Designing a minibinder for a DKNYY domain-containing protein

A surface that mixes oily side chains, aromatic rings and charged groups poses an awkward chemical problem. A binder must cover the nonpolar parts closely while replacing the hydrogen bonds that buried polar groups would otherwise make with water. The target here, a DKNYY domain-containing protein from Capnocytophaga sputigena, presented such a mixture across helix, strands and loops.

Target sequence, possibly a single domain of the protein: MIDMNELVRKYGISYNEYTINKVAGTVAYAKELIKEADAATFEVLKNPYYGFTQMVNKRPDYIFSDTYTAYAKDKKNVYYQGKCIKGVTPATIELVDPLHIKTTQQVFFENTLIANADALTFRTLNGGYARDKHRYYKDGKEISSEDNQLKEFFKTQM

Starting minibinder, 82 residues: NKDLQVKVTRGDLRKDRDGEEFHDADVQILVGGKVYHFLVPLDNVSDERIKKKIKKVIPSISDKEADESVASIMEQIKKLKQ

Predicted complex (target, then binder):
Amino acid sequence: MIDMNELVRKYGISYNEYTINKVAGTVAYAKELIKEADAATFEVLKNPYYGFTQMVNKRPDYIFSDTYTAYAKDKKNVYYQGKCIKGVTPATIELVDPLHIKTTQQVFFENTLIANADALTFRTLNGGYARDKHRYYKDGKEISSEDNQLKEFFKTQM
Amino acid sequence: NKDLQVKVTRGDLRKDRDGEEFHDADVQILVGGKVYHFLVPLDNVSDERIKKKIKKVIPSISDKEADESVASIMEQIKKLKQ
């Protein structure tokens, strides 16, 4: 009889492409070690919208959404795809969606700061679009409120 | 199959966008010398949807291993609901 906890201790456990081995004290992303990672406190961040964005009847449908994002944190750092995000600490972040985090003052797309974004009012829309009080964005880059692709996006949301 | 192991536990209570409560099922699968963790819905889950999720999380899994995993998951979910 095999104890799953013993197997997790021996092989580590994978969340998305992260593998955390608390016995060995290692964390890897896609088999590349994250040298600065603290395995004891390492946590891969859950998708706050898994099950919602791909449902017709409001029930979760996990086949279309990842349970875990590519964001992770430990006691000192925040990571995206295994790379440290400079300028943020774990205590100050909020996961907005699987591609965006923010602090009280800054918003990031993946691991890149979004220049001039208003963190207090920033919210994501579907399809990689986002907005704040002043601007619209696509994949972390400012776009015009009159952008044709944005207009088509809003037509399909209605 | 000692090379394939599946463990399912009841996940935390969560709320959807309308405020309705639901539970996830926490799934751990040992296959190919790695342990994978993901969530599936505890309610209204079909074999086919779970299989698609498994293949997404574990692309290297064989069809036979995926089918065995689905059967084990569904059996354990049934026990969690009793």

All structures and outcomes were computed, not measured in an assay. Each trial applied mutations chosen by a script to the best binder so far, called the working design. Mutations always refer to the binder, and target residues are marked as such.

Trial 1 made D24→L in the binder's second strand. The starting design could not be placed reliably on the target, so the aspartate had no assignable partners. Predicted binding by the variant trailed that of the working design. The leucine version could not be placed either, leaving the cost of losing the charge unexplained.

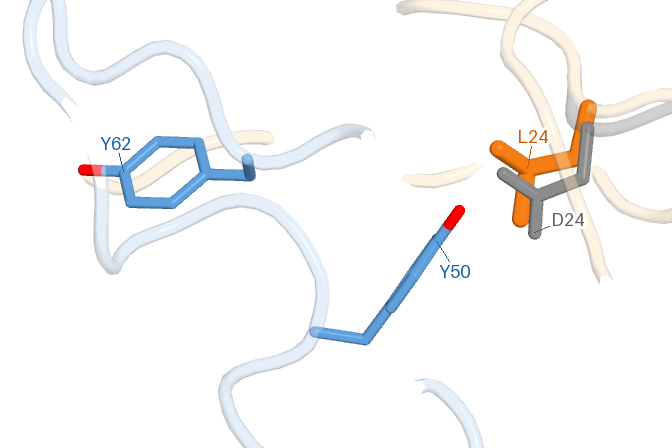
D24→L near target Y50 and Y62, with the old side chain in gray, the new one in orange and target residues in blue. In every panel, a dashed line is a polar contact in that particular model; the text follows the consensus of the predictions, so the two can differ.

Trial 2 combined R14→Y + K53→R, in the first strand and first helix, where the original contacts were likewise unknown. This variant was predicted to bind more loosely. Its position on the target stayed uncertain, and the effects of the two mutations could not be separated.

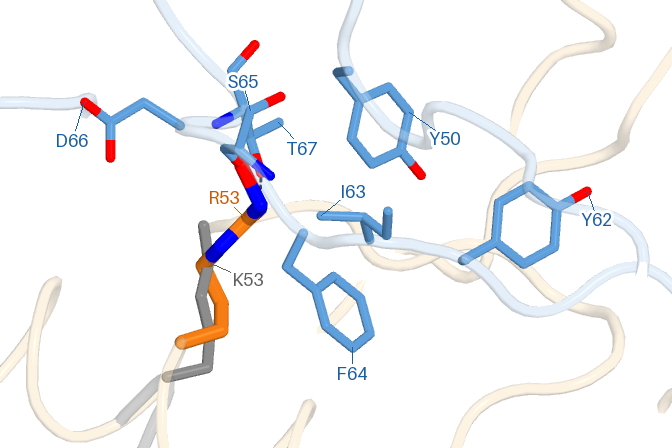
K53→R with target Y50 and the stretch from Y62 to T67.

Trial 3 made two conservative changes, L30→I + K56→R, at second-strand and first-helix positions with no established partners. In this binder, the pair reduced predicted binding. No dependable complex emerged to show why.

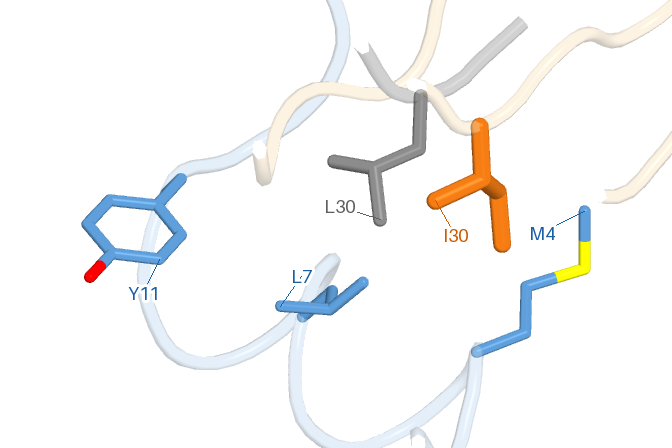
L30→I beside target M4, L7 and Y11.

Trial 4 made R49→W, exchanging a flexible cation of unknown contacts in the first helix for a bulky ring. In silico, affinity declined relative to the working design. The binding mode was still unresolved, and the starting sequence remained in place.

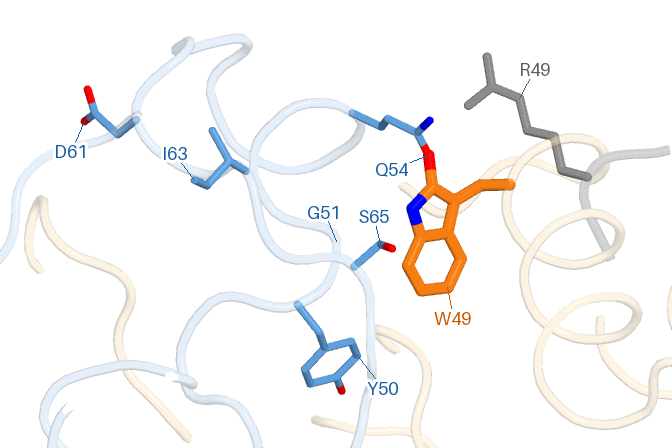
R49→W near target Y50, Q54, D61 and I63.

Trial 5 made L30→F + P41→M in the second and third strands, again at residues without assignable contacts. With these mutations applied, predicted binding went up sharply, and the variant became the working design. The binder now had a defined position. F30 lay against M4, L7 and Y11 of the target helix, while M41 only grazed target Y50 and G51. Residues three or four apart share one face of a helix, and a broad phenyl ring plausibly suited that nonpolar face, although this trial did not isolate its effect.

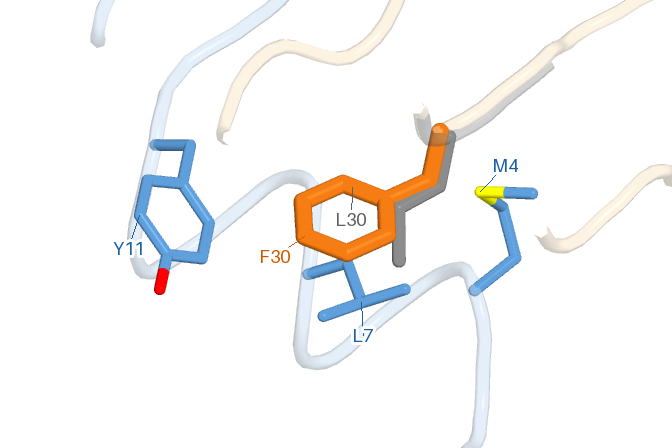
L30→F beside target M4, L7 and Y11.

Trial 6 made L39→D in the third strand. The leucine had rested against target Y50 and T67, with backbone hydrogen bonds to both. Predicted binding by the variant surpassed that of the working design, and D39 was carried forward. The aspartate kept only the packing against target T67. Elsewhere, binder F22 gained contact with target Y50, and binder D16 left target F52. These contacts did not readily explain the gain, though an acid may have suited a polar site near target K46 better than leucine did.

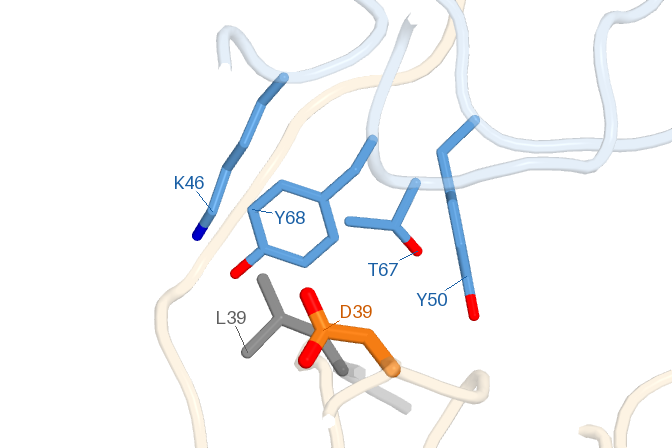
L39→D among target K46, Y50, T67 and Y68.

Trial 7 made D16→N + Q28→L + M41→P + K56→R. In the binder's strands, D16 had brushed target Y50, Q28 had lain against target M4 and I13, and M41 had come to rest on target Y50. In the helix, K56 had formed a salt bridge with target D66. The variant was predicted to bind more tightly and became the working design.

N16 hydrogen-bonded to the backbone of target G51, L28 covered target M4 and I13, the restored P41 met target Y62 and F64, and R56 kept the salt bridge. Binder D39, R49 and K53 also gained contacts along the target stretch from Y62 to T67. Leucine probably matched its oily neighbors better than a polar amide had, but the credit belonged to the four mutations together.

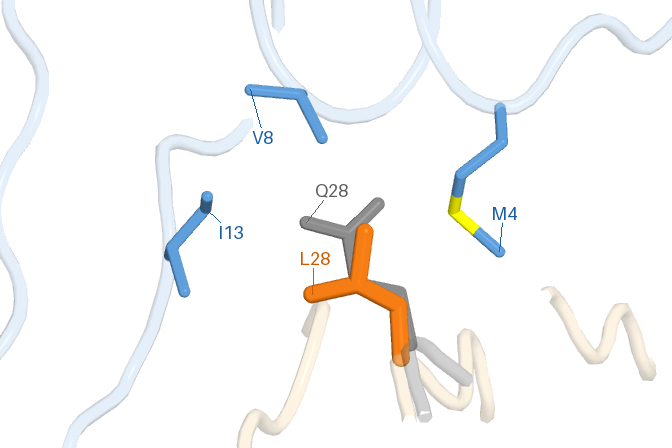
Q28→L beside target M4, V8 and I13.

Trial 8 made D39→E. By now the aspartate formed a salt bridge with target K46, along with packing and backbone hydrogen bonds to target Y50 and T67. In this binder, the longer acid did not appreciably alter predicted binding, and D39 stayed. Glutamate kept the salt bridge and packing but lost the backbone bond to target Y50, while binder R49 lost its bond to target Y62. Either acid apparently served here.

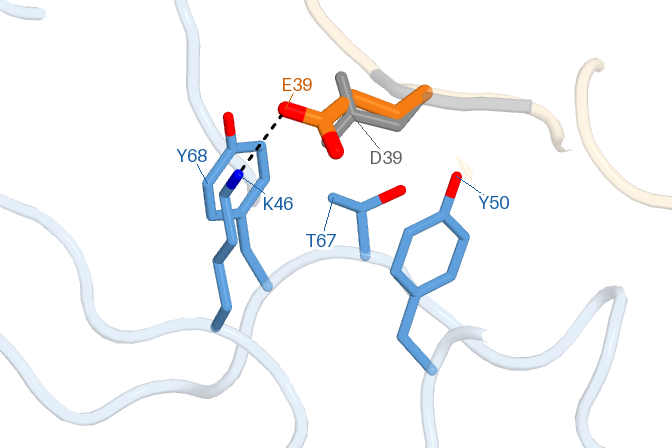
D39→E among target K46, Y50, T67 and Y68.

Trial 9 reversed a first-strand charge with R14→E. The arginine had leaned on target Y50, close to the like charge of target K46. In silico, affinity was on par with the working design, which was retained. E14 formed a salt bridge with target K46, and binder R17 bonded to the backbone of target V96. However, position 14 no longer touched target Y50, and binder D39, P41 and R49 gave up contacts. The better charge pairing may simply have been offset by those losses.

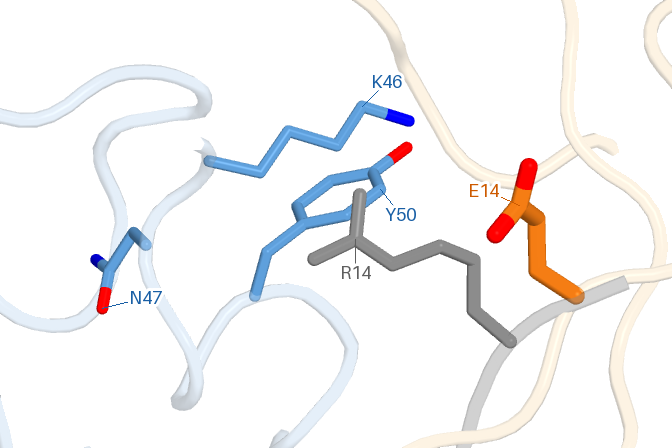
R14→E near target K46, N47 and Y50.

Trial 10 made F30→V + R49→V. F30 had spanned target M4, L7 and Y11, while R49 had paired with target D61, bonded to the backbone of target Y62 and touched target F64. With both valines in place, predicted binding went down. V30 reached target M4 and L7 but not Y11, and V49 touched only target I63. Binder K53 also shifted from target F64 to I63. Shorter side chains probably cost useful contacts at both sites, in unknown proportion.

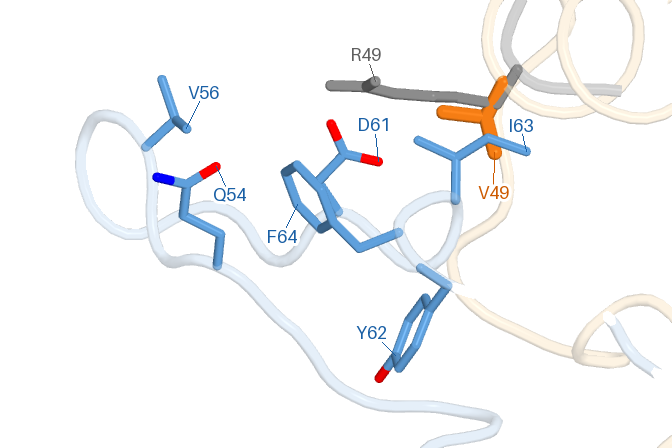
R49→V near target D61, Y62, I63 and F64.

Trial 11 made K2→R + V35→A + P41→E + K53→R. K2, in a loop, had no lasting partner. V35, in the third strand, had touched target L7 and V8 and paired backbone to backbone with target S14. P41 had met target Y62 and F64, and K53 had touched target F64 while hydrogen-bonding to target S65 and T67. Predicted binding by the variant trailed that of the working design.

R2 remained unengaged, and A35 kept the backbone bond but lost the packing. E41 only skimmed target Y50 and G51, while R53 moved onto target Y50. Binder D24 lost its hold on that tyrosine, and binder R49 lost its salt bridge. Poorer packing and a rearranged polar network could both have contributed.

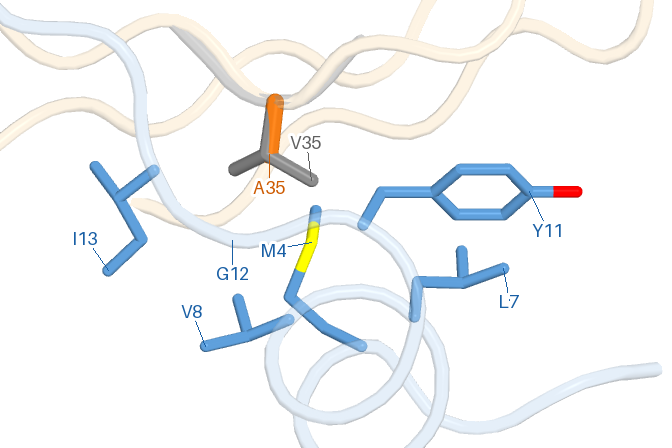
V35→A near target L7, V8, Y11 and I13.

Trial 12 made F30→L + F38→Y. F30 had covered the target helix face, whereas F38, in the third strand, had made only glancing contact with target T67 and Y68. The variant was predicted to bind far more loosely. Y38 stayed just as peripheral, but L30 touched only target L7, and binder R49 and K53 lost hydrogen bonds to the target backbone. Reduced coverage of the helix seemed the likelier cause, although an effect of the new hydroxyl could not be excluded.

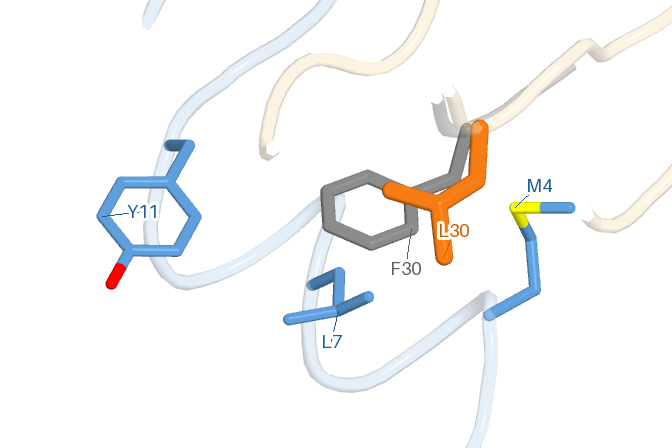
F30→L beside target M4, L7 and Y11.

Trial 13 made E20→M + L28→M + F30→M + K34→H in the second and third strands. E20 had grazed target T53, and K34 had grazed target S14 and T19. L28 and F30 had together covered target M4, L7, Y11 and I13. In this binder, the set greatly reduced predicted binding. M20 and H34 found no stable partners, M28 lost target I13, and M30 lost target Y11. Binder V35 picked up target I13, but P41 left target Y62. Methionine is nonpolar but flexible, so the result suggested that shape mattered as well as oiliness.

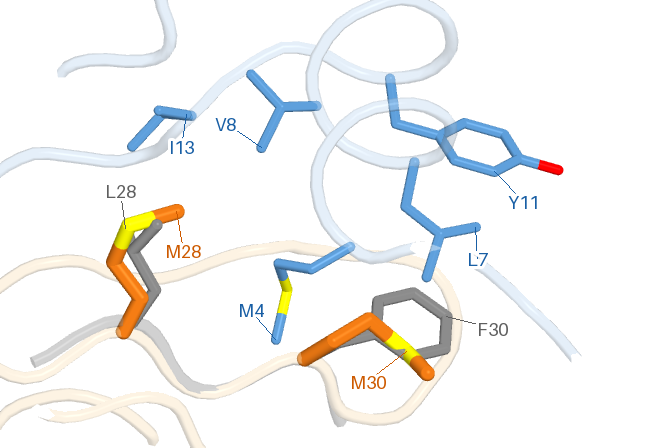
F30→M + L28→M with target M4, L7, V8, Y11 and I13.

Trial 14 made Q5→L + V35→Y. Q5, in the first strand, had touched target L7, and V35 had sat against target L7 and V8 beside its backbone bond to target S14. In silico, affinity declined steeply, and the binder could no longer be placed reliably. Tyrosine may have been too large for the space where the strands paired, but there were no dependable contacts to confirm this or to clear Q5→L.

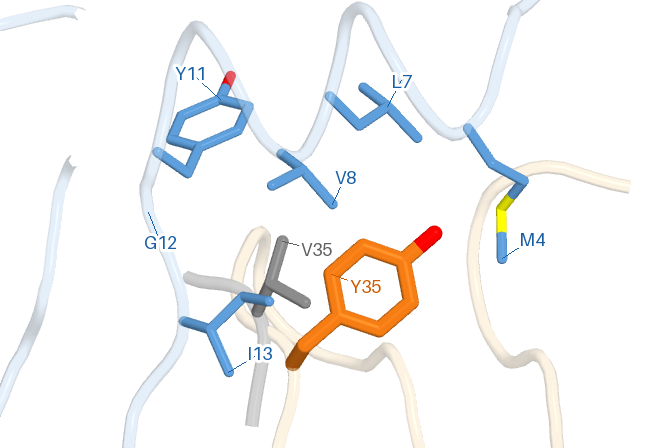
V35→Y near target L7, V8, Y11 and I13.

Trial 15 made I50→Y in the binder's first helix, where the isoleucine had no persistent contact with the target. With this mutation applied, predicted binding stayed about flat, and I50 was kept. The new tyrosine also found no partner, while neighboring R49 traded its bond to target Y62 for contact with target I63. The added bulk was probably tolerated because it lay outside the interface.

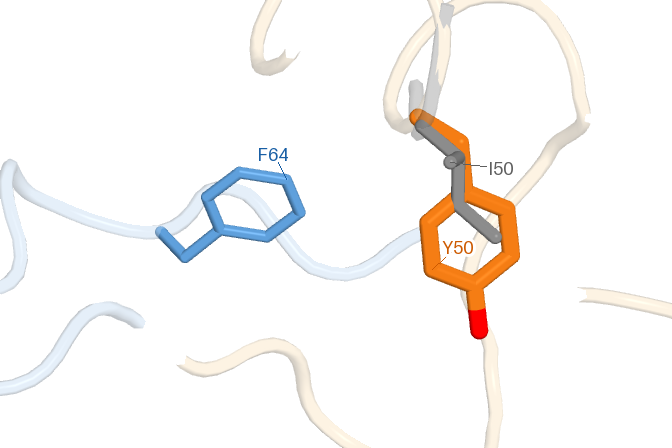
I50→Y shown with target F64.

Trial 16 made F30→Y + V35→W + P41→I + R49→N. F30 and V35 had held the target helix, while P41 and R49 had between them engaged target D61, Y62 and F64. Predicted binding by the variant fell far behind that of the working design, and no trustworthy arrangement of the complex remained. A large ring at position 35 had again accompanied this kind of failure, which was consistent with crowding, though any of the other mutations could have contributed.

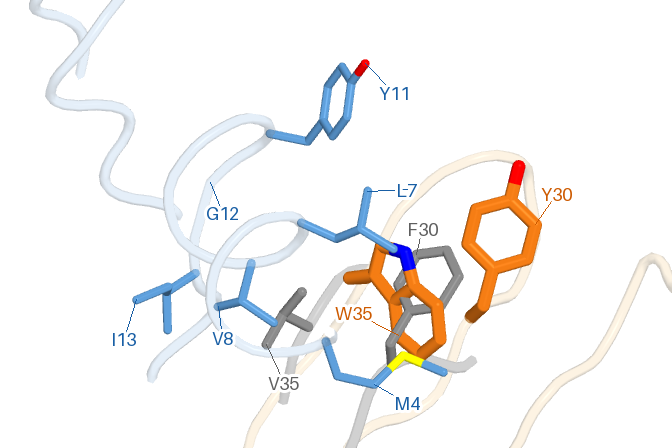
V35→W + F30→Y near target M4, L7, V8, Y11 and I13.

Trial 17 made E20→H + G33→I. E20 had lightly touched target T53, and G33, in the loop between the second and third strands, had just reached target Y11. The variant was predicted to bind much more loosely. H20 made no lasting contact, while I33 settled against target L7 and Y11. Binder F30 shifted from target Y11 to V8, and L28 lost target M4, although binder Q5 and R17 gained contacts. Isoleucine may have competed with the phenyl ring or strained a turn that suited glycine, but its effect was not separated from that of E20→H.

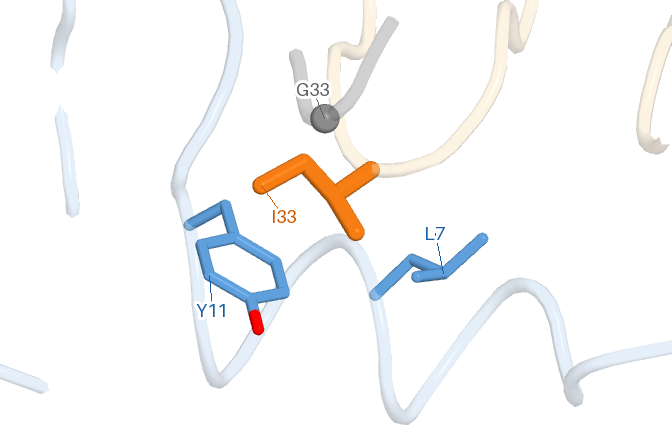
G33→I beside target L7 and Y11.

Trial 18 made R17→K + L28→F. R17, in a loop, had lain against target F52, and L28 had bridged target M4 and I13. In this binder, the pair reduced predicted binding. K17 touched target M55 instead, and F28 kept only target M4. Binder F22 and P41 lost contact with target Y50 and Y62, respectively, and the R49 salt bridge disappeared. Such scattered losses suggested that the binder had shifted on the site.

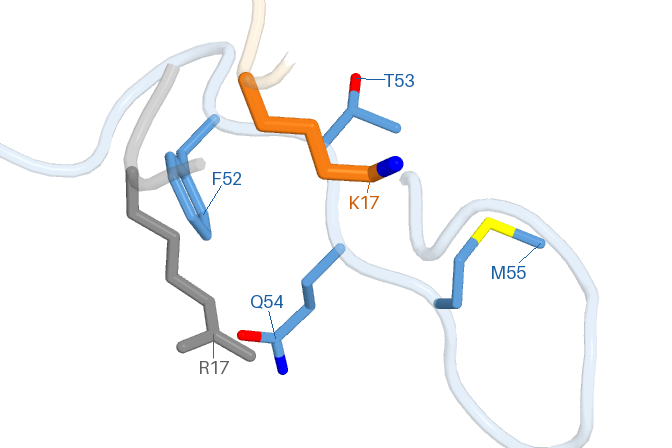
R17→K near target F52, T53, Q54 and M55, with the old binder laid onto the new pose.

The best design overall was the one formed in trial 7, which was predicted to bind far better than the start and had a confidently modelled interface. It carried D16→N + Q28→L + L30→F + L39→D + K56→R, with position 41 back at its original proline.

Final sequence: NKDLQVKVTRGDLRKNRDGEEFHDADVLIFVGGKVYHFDVPLDNVSDERIKKKIKRVIPSISDKEADESVASIMEQIKKLKQ

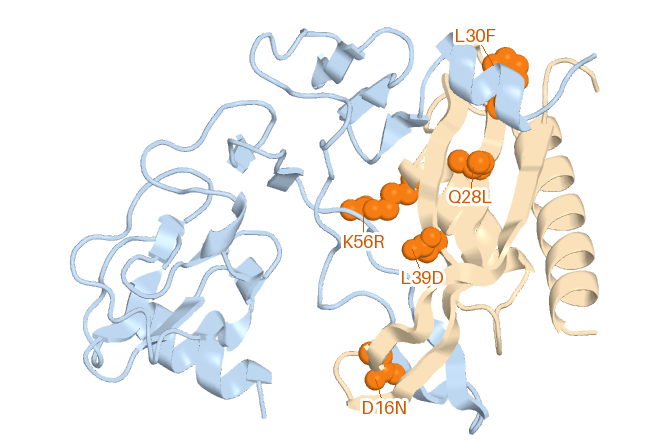
The whole final complex, with the target in pale blue, the binder in pale orange and side chains that differ from the start as orange spheres.

The predictions favored a closely fitted nonpolar surface against target M4, L7, V8, Y11 and I13, supplied by phenylalanine at binder position 30, leucine at 28 and a compact valine at 35. Binder V35 and H37 also paired their backbones with target S14. Along the target's loops and neighboring strands, the favored design offered an acid at 39 for target K46, proline at 41 for target Y62 and F64, and long basic side chains at 49, 53 and 56 for the target stretch from D61 to T67. Binder N16, F22 and D24 completed the contacts around target Y50 and G51.

The predictions disfavored variants that replaced F30 or L28, shrank or enlarged V35, put bulk at G33 or removed R49. Most of those changes came with other mutations, so the individual preferences remained inferences. A new salt bridge or contact brought no predicted gain in the trials where it came with the loss of this established packing.